The binder, a nanobody, covers a patch on a Pseudomonadota endonuclease where aromatic strand residues lie among loops and helices carrying charged side chains. All structures and binding effects here are computed predictions, not laboratory measurements.

Target: MDGRDKPDHDDGALAGFSPQPHPAPMKQKGGWVYIMTNRSNGTLYIGVTSDLGRRVHEHREGLIAGFTRQYGLKRLVWYEWHDEIEAAIQRETSMKRWYRAYKTRTIMARNPDWNDLYEELA

Starting binder: EVQLVESGGGLVQTGDSLRLSCAASGSTSPIFIMAWFRQAPGKQRELVARVTRRGRTNYADFAKVRFTISRDTAKQTVYLQMSSLRPEDTAVYYCAVYLSGGPYWGQGTQVTVSS

Backbone model:
């Protein structure tokens, strides 16, 4: 039981934001980790981007070849900012290895109804 | 280019209430999330609460009962109503706003709760 230690302890009530030191001014760009799906409890895609609104728009319009277009994954159900892009990439990599139950629990902790969060971005 | 003006901090006594405000200006893109964080001396900054453009909220466990976040989209202003304040709530409180490319931070406002 090996890949689950971190997510359940760390902020289940506030999924989507990691607590980070406040550097001012920031020299490194951060990144968003996000999850797309096609329906409640559906197929999941985990991605990373520096520009969440644009990337999710591209997914919704089918402008990105690959898994999300093939399976019609157009609903944004979770997102989380990281102050450093490398931290976001590491988080994405870790989350891809999670059991599905951890992924769905993480989504539902913040978005129990699996609402399309793109409406918050537009 | 986004500018944040925080206000409402100060010195209060245990049991008092306090309302923090943060007005954002200069954004030409939608603000996804407006949030309050706090950082006590010697501790890491922690989320207090956040609210999305559609009004969806999330609270830290310590804040769920005593604090209320709200947002006035027309004024691009976020509020934190704090009730039943305790000495452990003493911290610098920071406003943050999140756009598509990430957050902008306020300079912080001090809240001090005396016994």
């Amino acid at each position: 039981m090996d890949g689950r230690d971190k997510p359940d302890h760390d902020d289940g009530a506030l999924a989507g934001f990691s607590p980070q030191p406040h550097p001012a001014p920031m020299k490194q760009k951060g990144g968003w980790v996000y999850i797309m799906t096609n329906r409640s409890n559906g197929t999941l895609y985990i991605g990373v981007t520096s520009d969440l609104g644009r990337r999710v728009h591209e997914h919704r319009e089918g402008l990105i070849a690959g898994f999300t277009r093939q399976y019609g994954l157009k609903r944004l159900v979770w997102y989380e900012w990281h102050d450093e892009i490398e931290a976001a990439i590491q988080r994405e990599t870790s989350m891809k290895r999670w059991y599905r139950a951890y992924k769905t629990r993480t989504i539902m902790a913040r978005n129990p109804d699996w609402n399309d969060l793109y409406e918050e971005l537009a | 280019e986004v500018q944040l003006v925080e206000s409402g901090g100060g010195l209060v006594q245990t049991g008092d209430s306090l309302r923090l405000s943060c007005a954002a200006s200069g954004s030409t893109s939608p603000i996804f999330i407006m949030a309050w964080f706090r950082q006590a001396p010697g501790k890491q900054r922690e989320l207090v609460a956040r609210v999305t453009r559609r009004g969806r909220t999330n609270y830290a466990d310590f804040a769920k009962v005593r604090f209320t976040i709200s947002r006035d989209t027309a004024k691009q202003t976020v509020y934190l109503q704090m009730s039943s304040l305790r000495p452990e709530d003493t911290a610098v409180y920071y406003c943050a706003v999140y756009l598509s490319g990430g957050p902008y931070w306020g300079q912080g406002t001090q809240v001090t709760v005396s016994s």

Numbering is sequential along each chain, not by an antibody scheme. Every replacement is made in the binder and compared with the working design, the best so far.

## Variant 1: N58E

What does N58E do in CDR2?

Result: It ranks higher and becomes the working design. Asparagine rests against target L14, whereas glutamate forms a salt bridge with target R110, a likely source of the gain. Binder P30 also picks up contact with target L121.

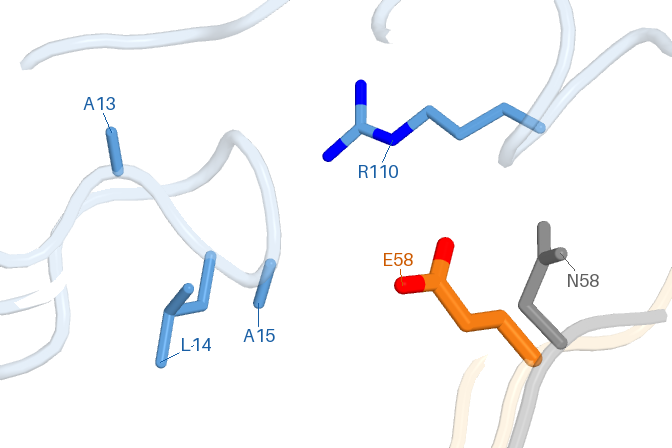
N58E near target L14 and R110, with the old side chain gray, the new orange and the target blue. Each close-up shows one of several predicted models, with close polar atoms joined by dashes; some don't hold up in repeat predictions, and the text doesn't count them.

## Variant 2: Y98I

How does Y98I fare in CDR3?

Result: It ranks far lower. Isoleucine keeps target F17 and W32 and reaches G16, but loses W81, which may need the ring's reach. The binder shifts, and CDR1 loses contacts too.

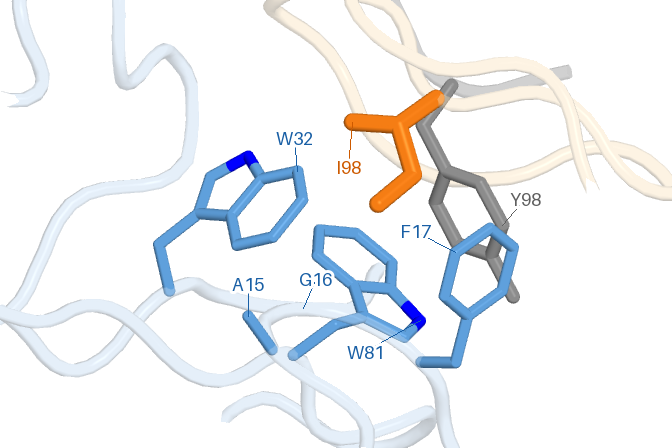
Y98I near target F17, W32 and W81.

## Variant 3: R50V

What follows from R50V in CDR2?

Result: It is predicted to be damaging. Valine removes a positive charge near target R110, but gives up a hydrogen bond to the target's A15 backbone and contact with F17, which may matter more here.

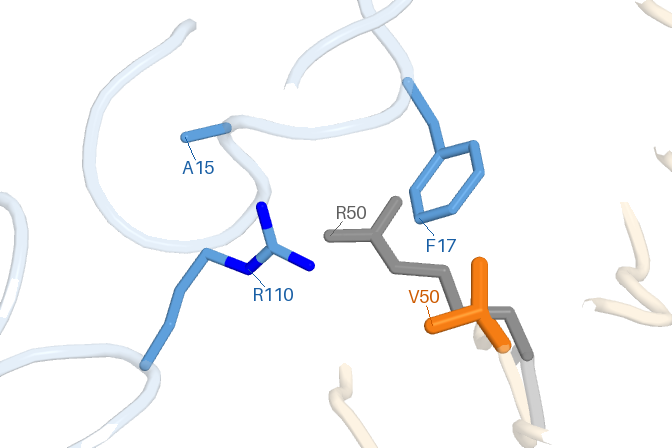
R50V near target A15, F17 and R110.

## Variant 4: P103E

What happens with P103E in CDR3?

Result: The variant is far less likely to bind, by the model. Glutamate keeps proline's contact with target W81 and adds a hydrogen bond, but nearby target D83 may repel it. The binder shifts and sheds CDR1 contacts.

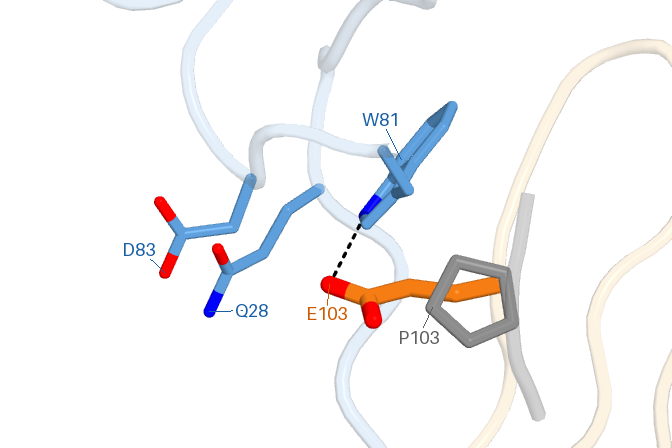
P103E near target W81 and D83.

## Variant 5: S100H

How does CDR3 respond to S100H?

Result: The design ranks far lower. Serine hydrogen-bonds to target W32, D51 and the backbones of L52 and G53. Of these, histidine keeps only the W32 bond, instead lying against G53 and bonding to the L121 backbone. Its bulk probably causes the accompanying shift of the binder.

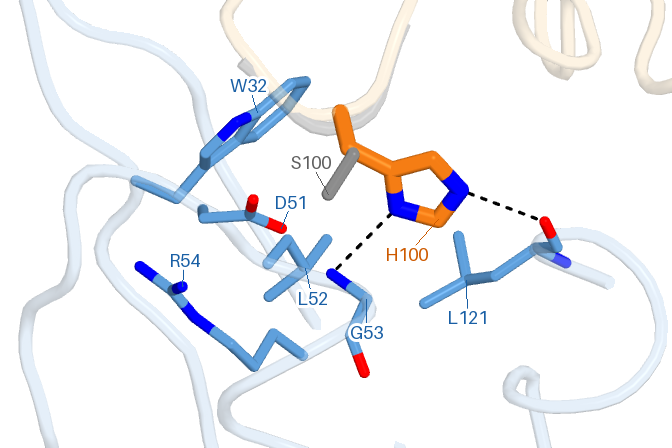
S100H near target D51, L52, G53 and L121.

## Variant 6: E58Y

What is the effect of E58Y in CDR2?

Result: It ranks lower. The salt bridge to target R110 disappears, and the uncharged ring finds no lasting partner.

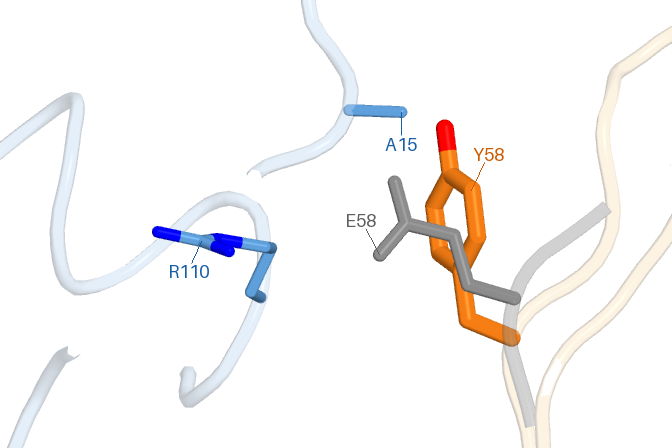
E58Y near target A15 and R110.

## Variant 7: F32L

Where does F32L in CDR1 rank?

Result: It falls below the working design. Phenylalanine spans target W32, L52 and L121, while leucine misses L52 and the binder shifts. The smaller side chain seems to underfill this hydrophobic patch.

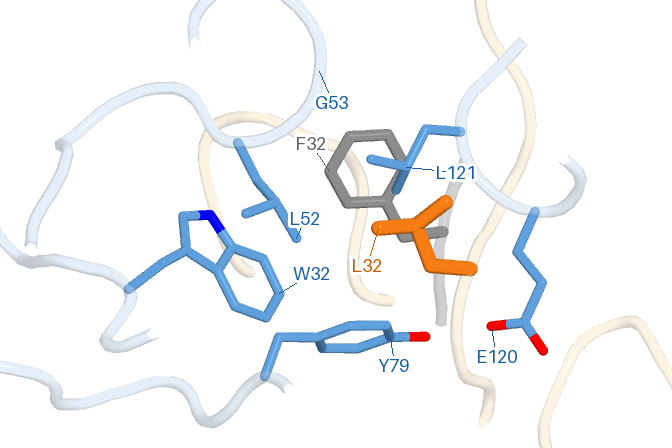
F32L near target W32, L52 and L121.

## Variant 8: G101R

What does G101R do in CDR3?

Result: It is predicted to be advantageous and joins N58E in the working design. Glycine only grazes target W32, S50 and W81. Arginine lies against target D51 and forms a salt bridge with it, apparently outweighing the like charge of nearby target R54.

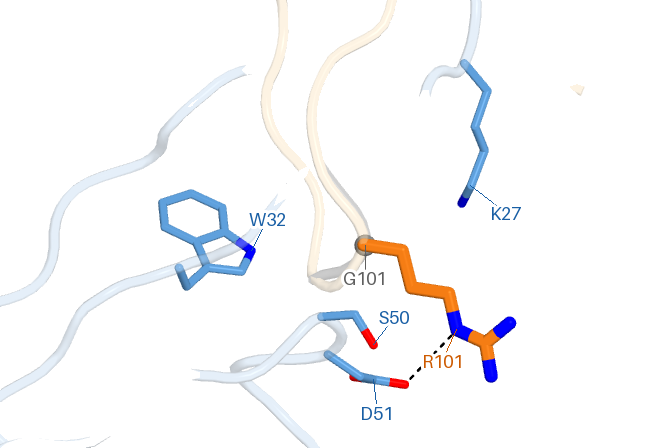
G101R near target W32, S50 and D51.

## Variant 9: R101E

What if R101E reverses that charge?

Result: Binding becomes less likely, by the model. Glutamate cannot pair with the acidic target D51 and merely brushes W32, S50 and W81, which supports a role for the salt bridge.

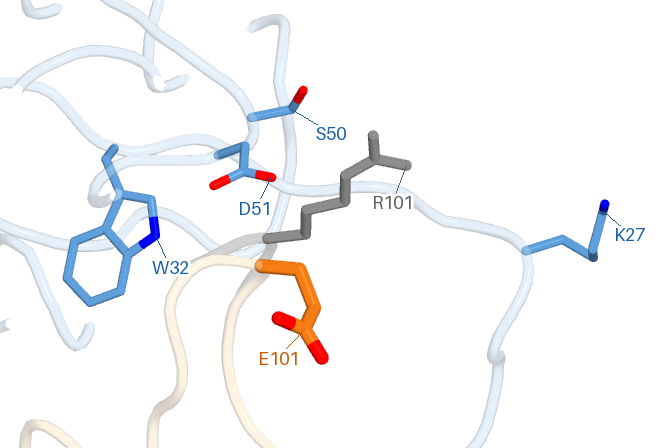
R101E near target W32, S50 and D51.

## Variant 10: S100Y

How does S100Y fare in CDR3?

Result: It is predicted to be very damaging. Tyrosine keeps its main-chain bonds and reaches target L121, but loses serine's side-chain bonds to target D51, L52 and G53. As with histidine, binder F32 leaves target L52, suggesting that a ring is too large here.

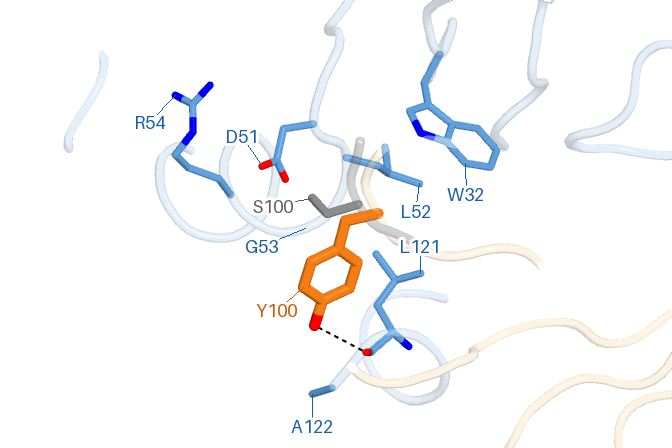
S100Y near target D51, L52, G53 and L121.

## Variant 11: G102Y

What comes of G102Y in CDR3?

Result: It ranks far lower. Glycine sits lightly beside target W32 and W81, and with tyrosine the binder cannot be placed reliably. Crowding or a changed loop shape is plausible, but no contacts are available to confirm either.

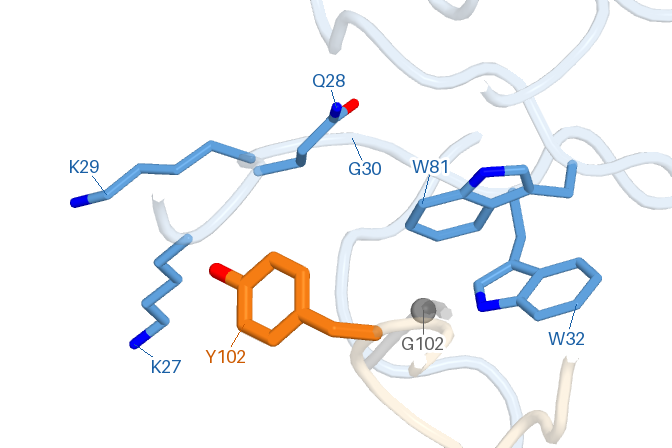
G102Y near target W32 and W81.

## Variant 12: Y98E

How does CDR3 take Y98E?

Result: By the model, binding is far less likely. Glutamate keeps target W32, meets G16 and F17 and hydrogen-bonds to Y79, but loses W81, as isoleucine does. Binder F32 and I33 also lose contacts. A charge probably suits this aromatic surface poorly.

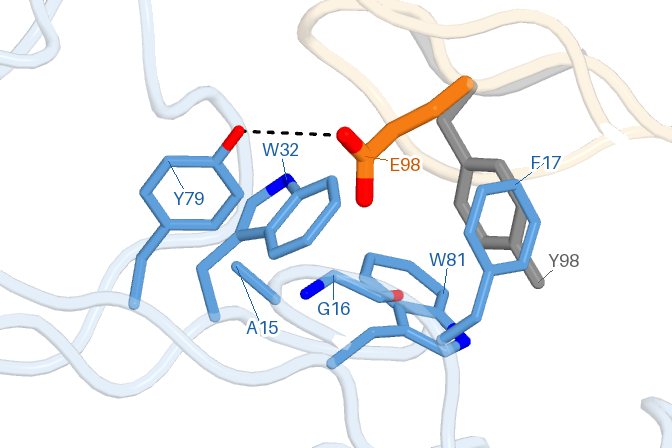
Y98E near target W32, Y79 and W81.

## Variant 13: R50N

What does R50N do in CDR2?

Result: It is predicted to be tolerated, ranking about the same, and is not kept. Asparagine makes no stable contact. In this working design, arginine merely sits near the like-charged target R110, no longer holding A15 or F17, so there may be less to lose than with R50V.

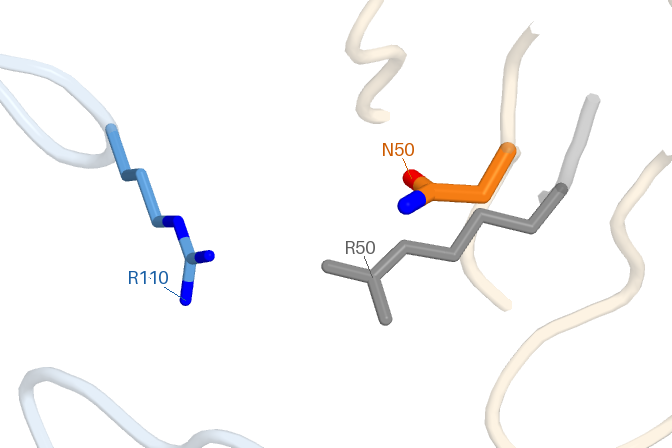
R50N near target R110.

## Variant 14: Y104W

Where does Y104W in CDR3 rank?

Result: It is about level, and the working design stays. Neither ring steadily engages the target, which may explain the indifference, although the binder shifts and its framework loses contact with target P23.

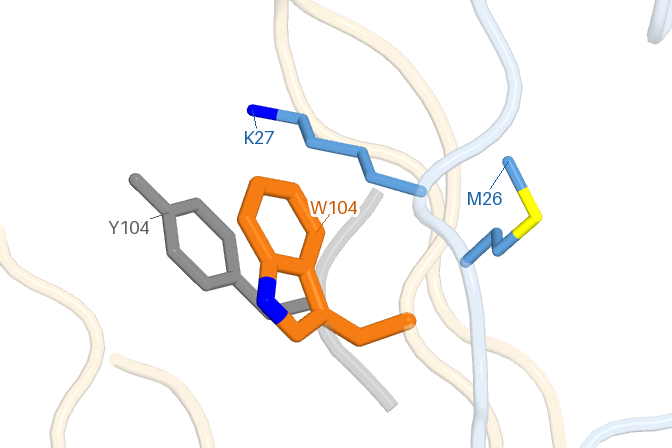
Y104W near target M26 and K27.

## Variant 15: P103Y

What follows from P103Y in CDR3?

Result: It is predicted to be severely damaging. Proline rests on target W81, while the tyrosine variant has no dependable placement to interpret. Taken with P103E, this suggests that proline's compact, rigid ring matters.

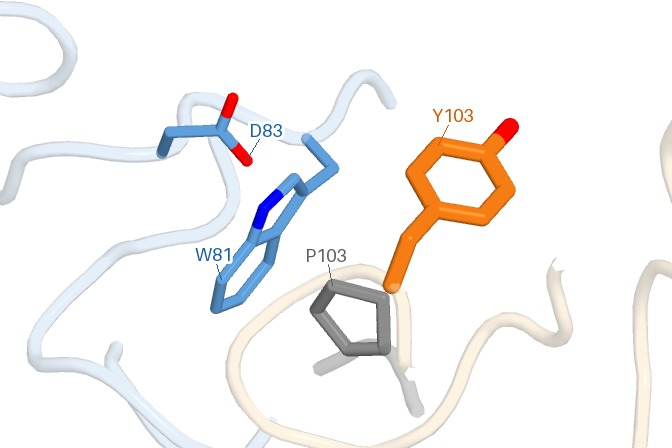
P103Y, laid onto the earlier design's pose, near target W81 and D83.

## Variant 16: G102V

What happens with G102V in CDR3?

Result: The variant ranks far lower. Glycine's light touch on target W32 and W81 again gives way to an uncertain placement. Since even valine fares badly, the loop may need glycine's minimal size or backbone freedom.

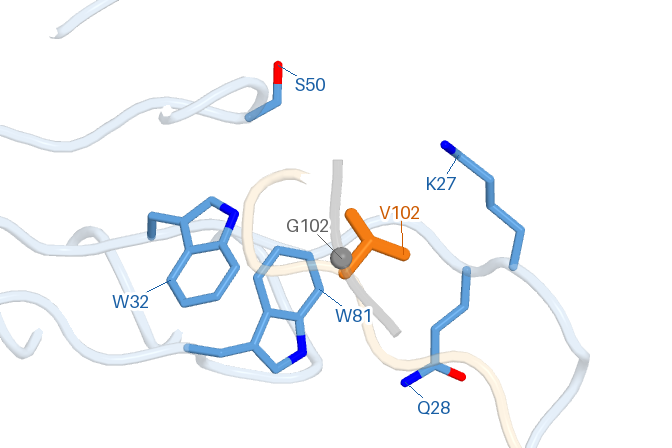
G102V, laid onto the earlier design's pose, near target W32 and W81.

## Variant 17: E58P

How does CDR2 respond to E58P?

Result: The model makes binding far less likely. Proline loses the salt bridge to target R110, and the binder shifts, losing contact with target P23. Added backbone strain could explain a larger drop than with tyrosine.

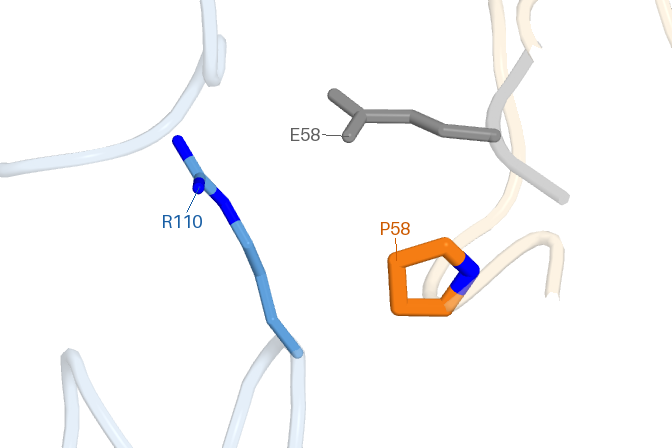
E58P near target R110, with the old binder laid onto the new pose.

## Variant 18: L99P

What is the effect of L99P in CDR3?

Result: It ranks lower. Both residues only skim target W32, so the contacts do not explain this. Proline may restrict the loop next to binder S100.

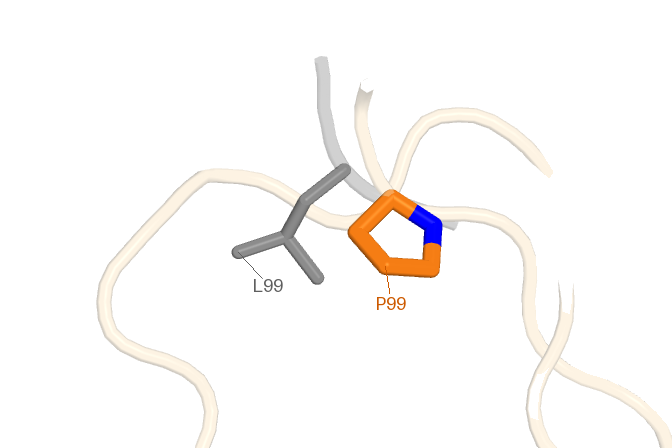
L99P, with no target residue close enough to draw.

## Variant 19: P30M

How does P30M fare in CDR1?

Result: It is predicted to be damaging. Proline nestles against target L121 and A122, whereas the flexible methionine only grazes L121, suggesting a looser fit. Binder F32 gains target Y79, but the framework loses target P23.

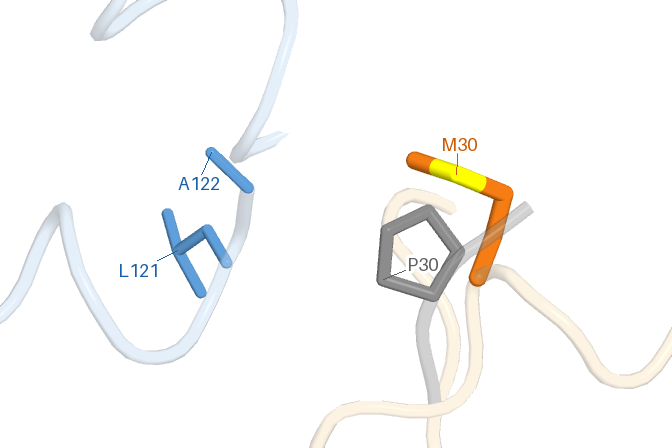
P30M near target L121 and A122.

## What the target wants

The best design carries N58E and G101R. It ranks far higher than the start, and its interface is predicted with confidence.

Final binder: EVQLVESGGGLVQTGDSLRLSCAASGSTSPIFIMAWFRQAPGKQRELVARVTRRGRTEYADFAKVRFTISRDTAKQTVYLQMSSLRPEDTAVYYCAVYLSRGPYWGQGTQVTVSS

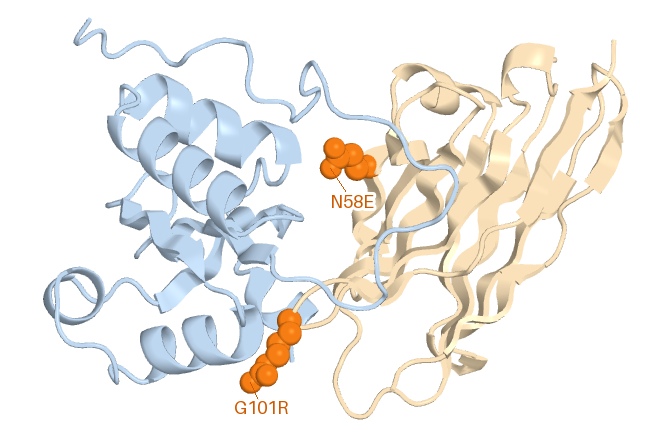
The final complex, with the target pale blue, the binder pale orange and the N58E and G101R side chains as orange spheres.

The predictions favor a hydrophobic center built from rings: binder F32 against target W32, L52 and L121, binder Y98 against target W32 and W81, and binder prolines 30 and 103 against target L121 and W81 respectively. In CDR3, they favor a small hydrogen-bonding serine at 100 and glycine at 102.

Around this center they favor complementary charges, with an acid at binder 58 for target R110 and a base at binder 101 for target D51. Binder R54 and R56 also pair with target E119 and E120, though no variant tests them.

Binder 104 accepts tryptophan, and 50 accepts asparagine despite the earlier loss with valine. The changes to avoid, by the model, are bulk at 100 or 102, loss of the aromatic rings at 32 and 98, removal of either salt bridge at 58 and 101, replacement of prolines 30 and 103, and new prolines at 58 or 99.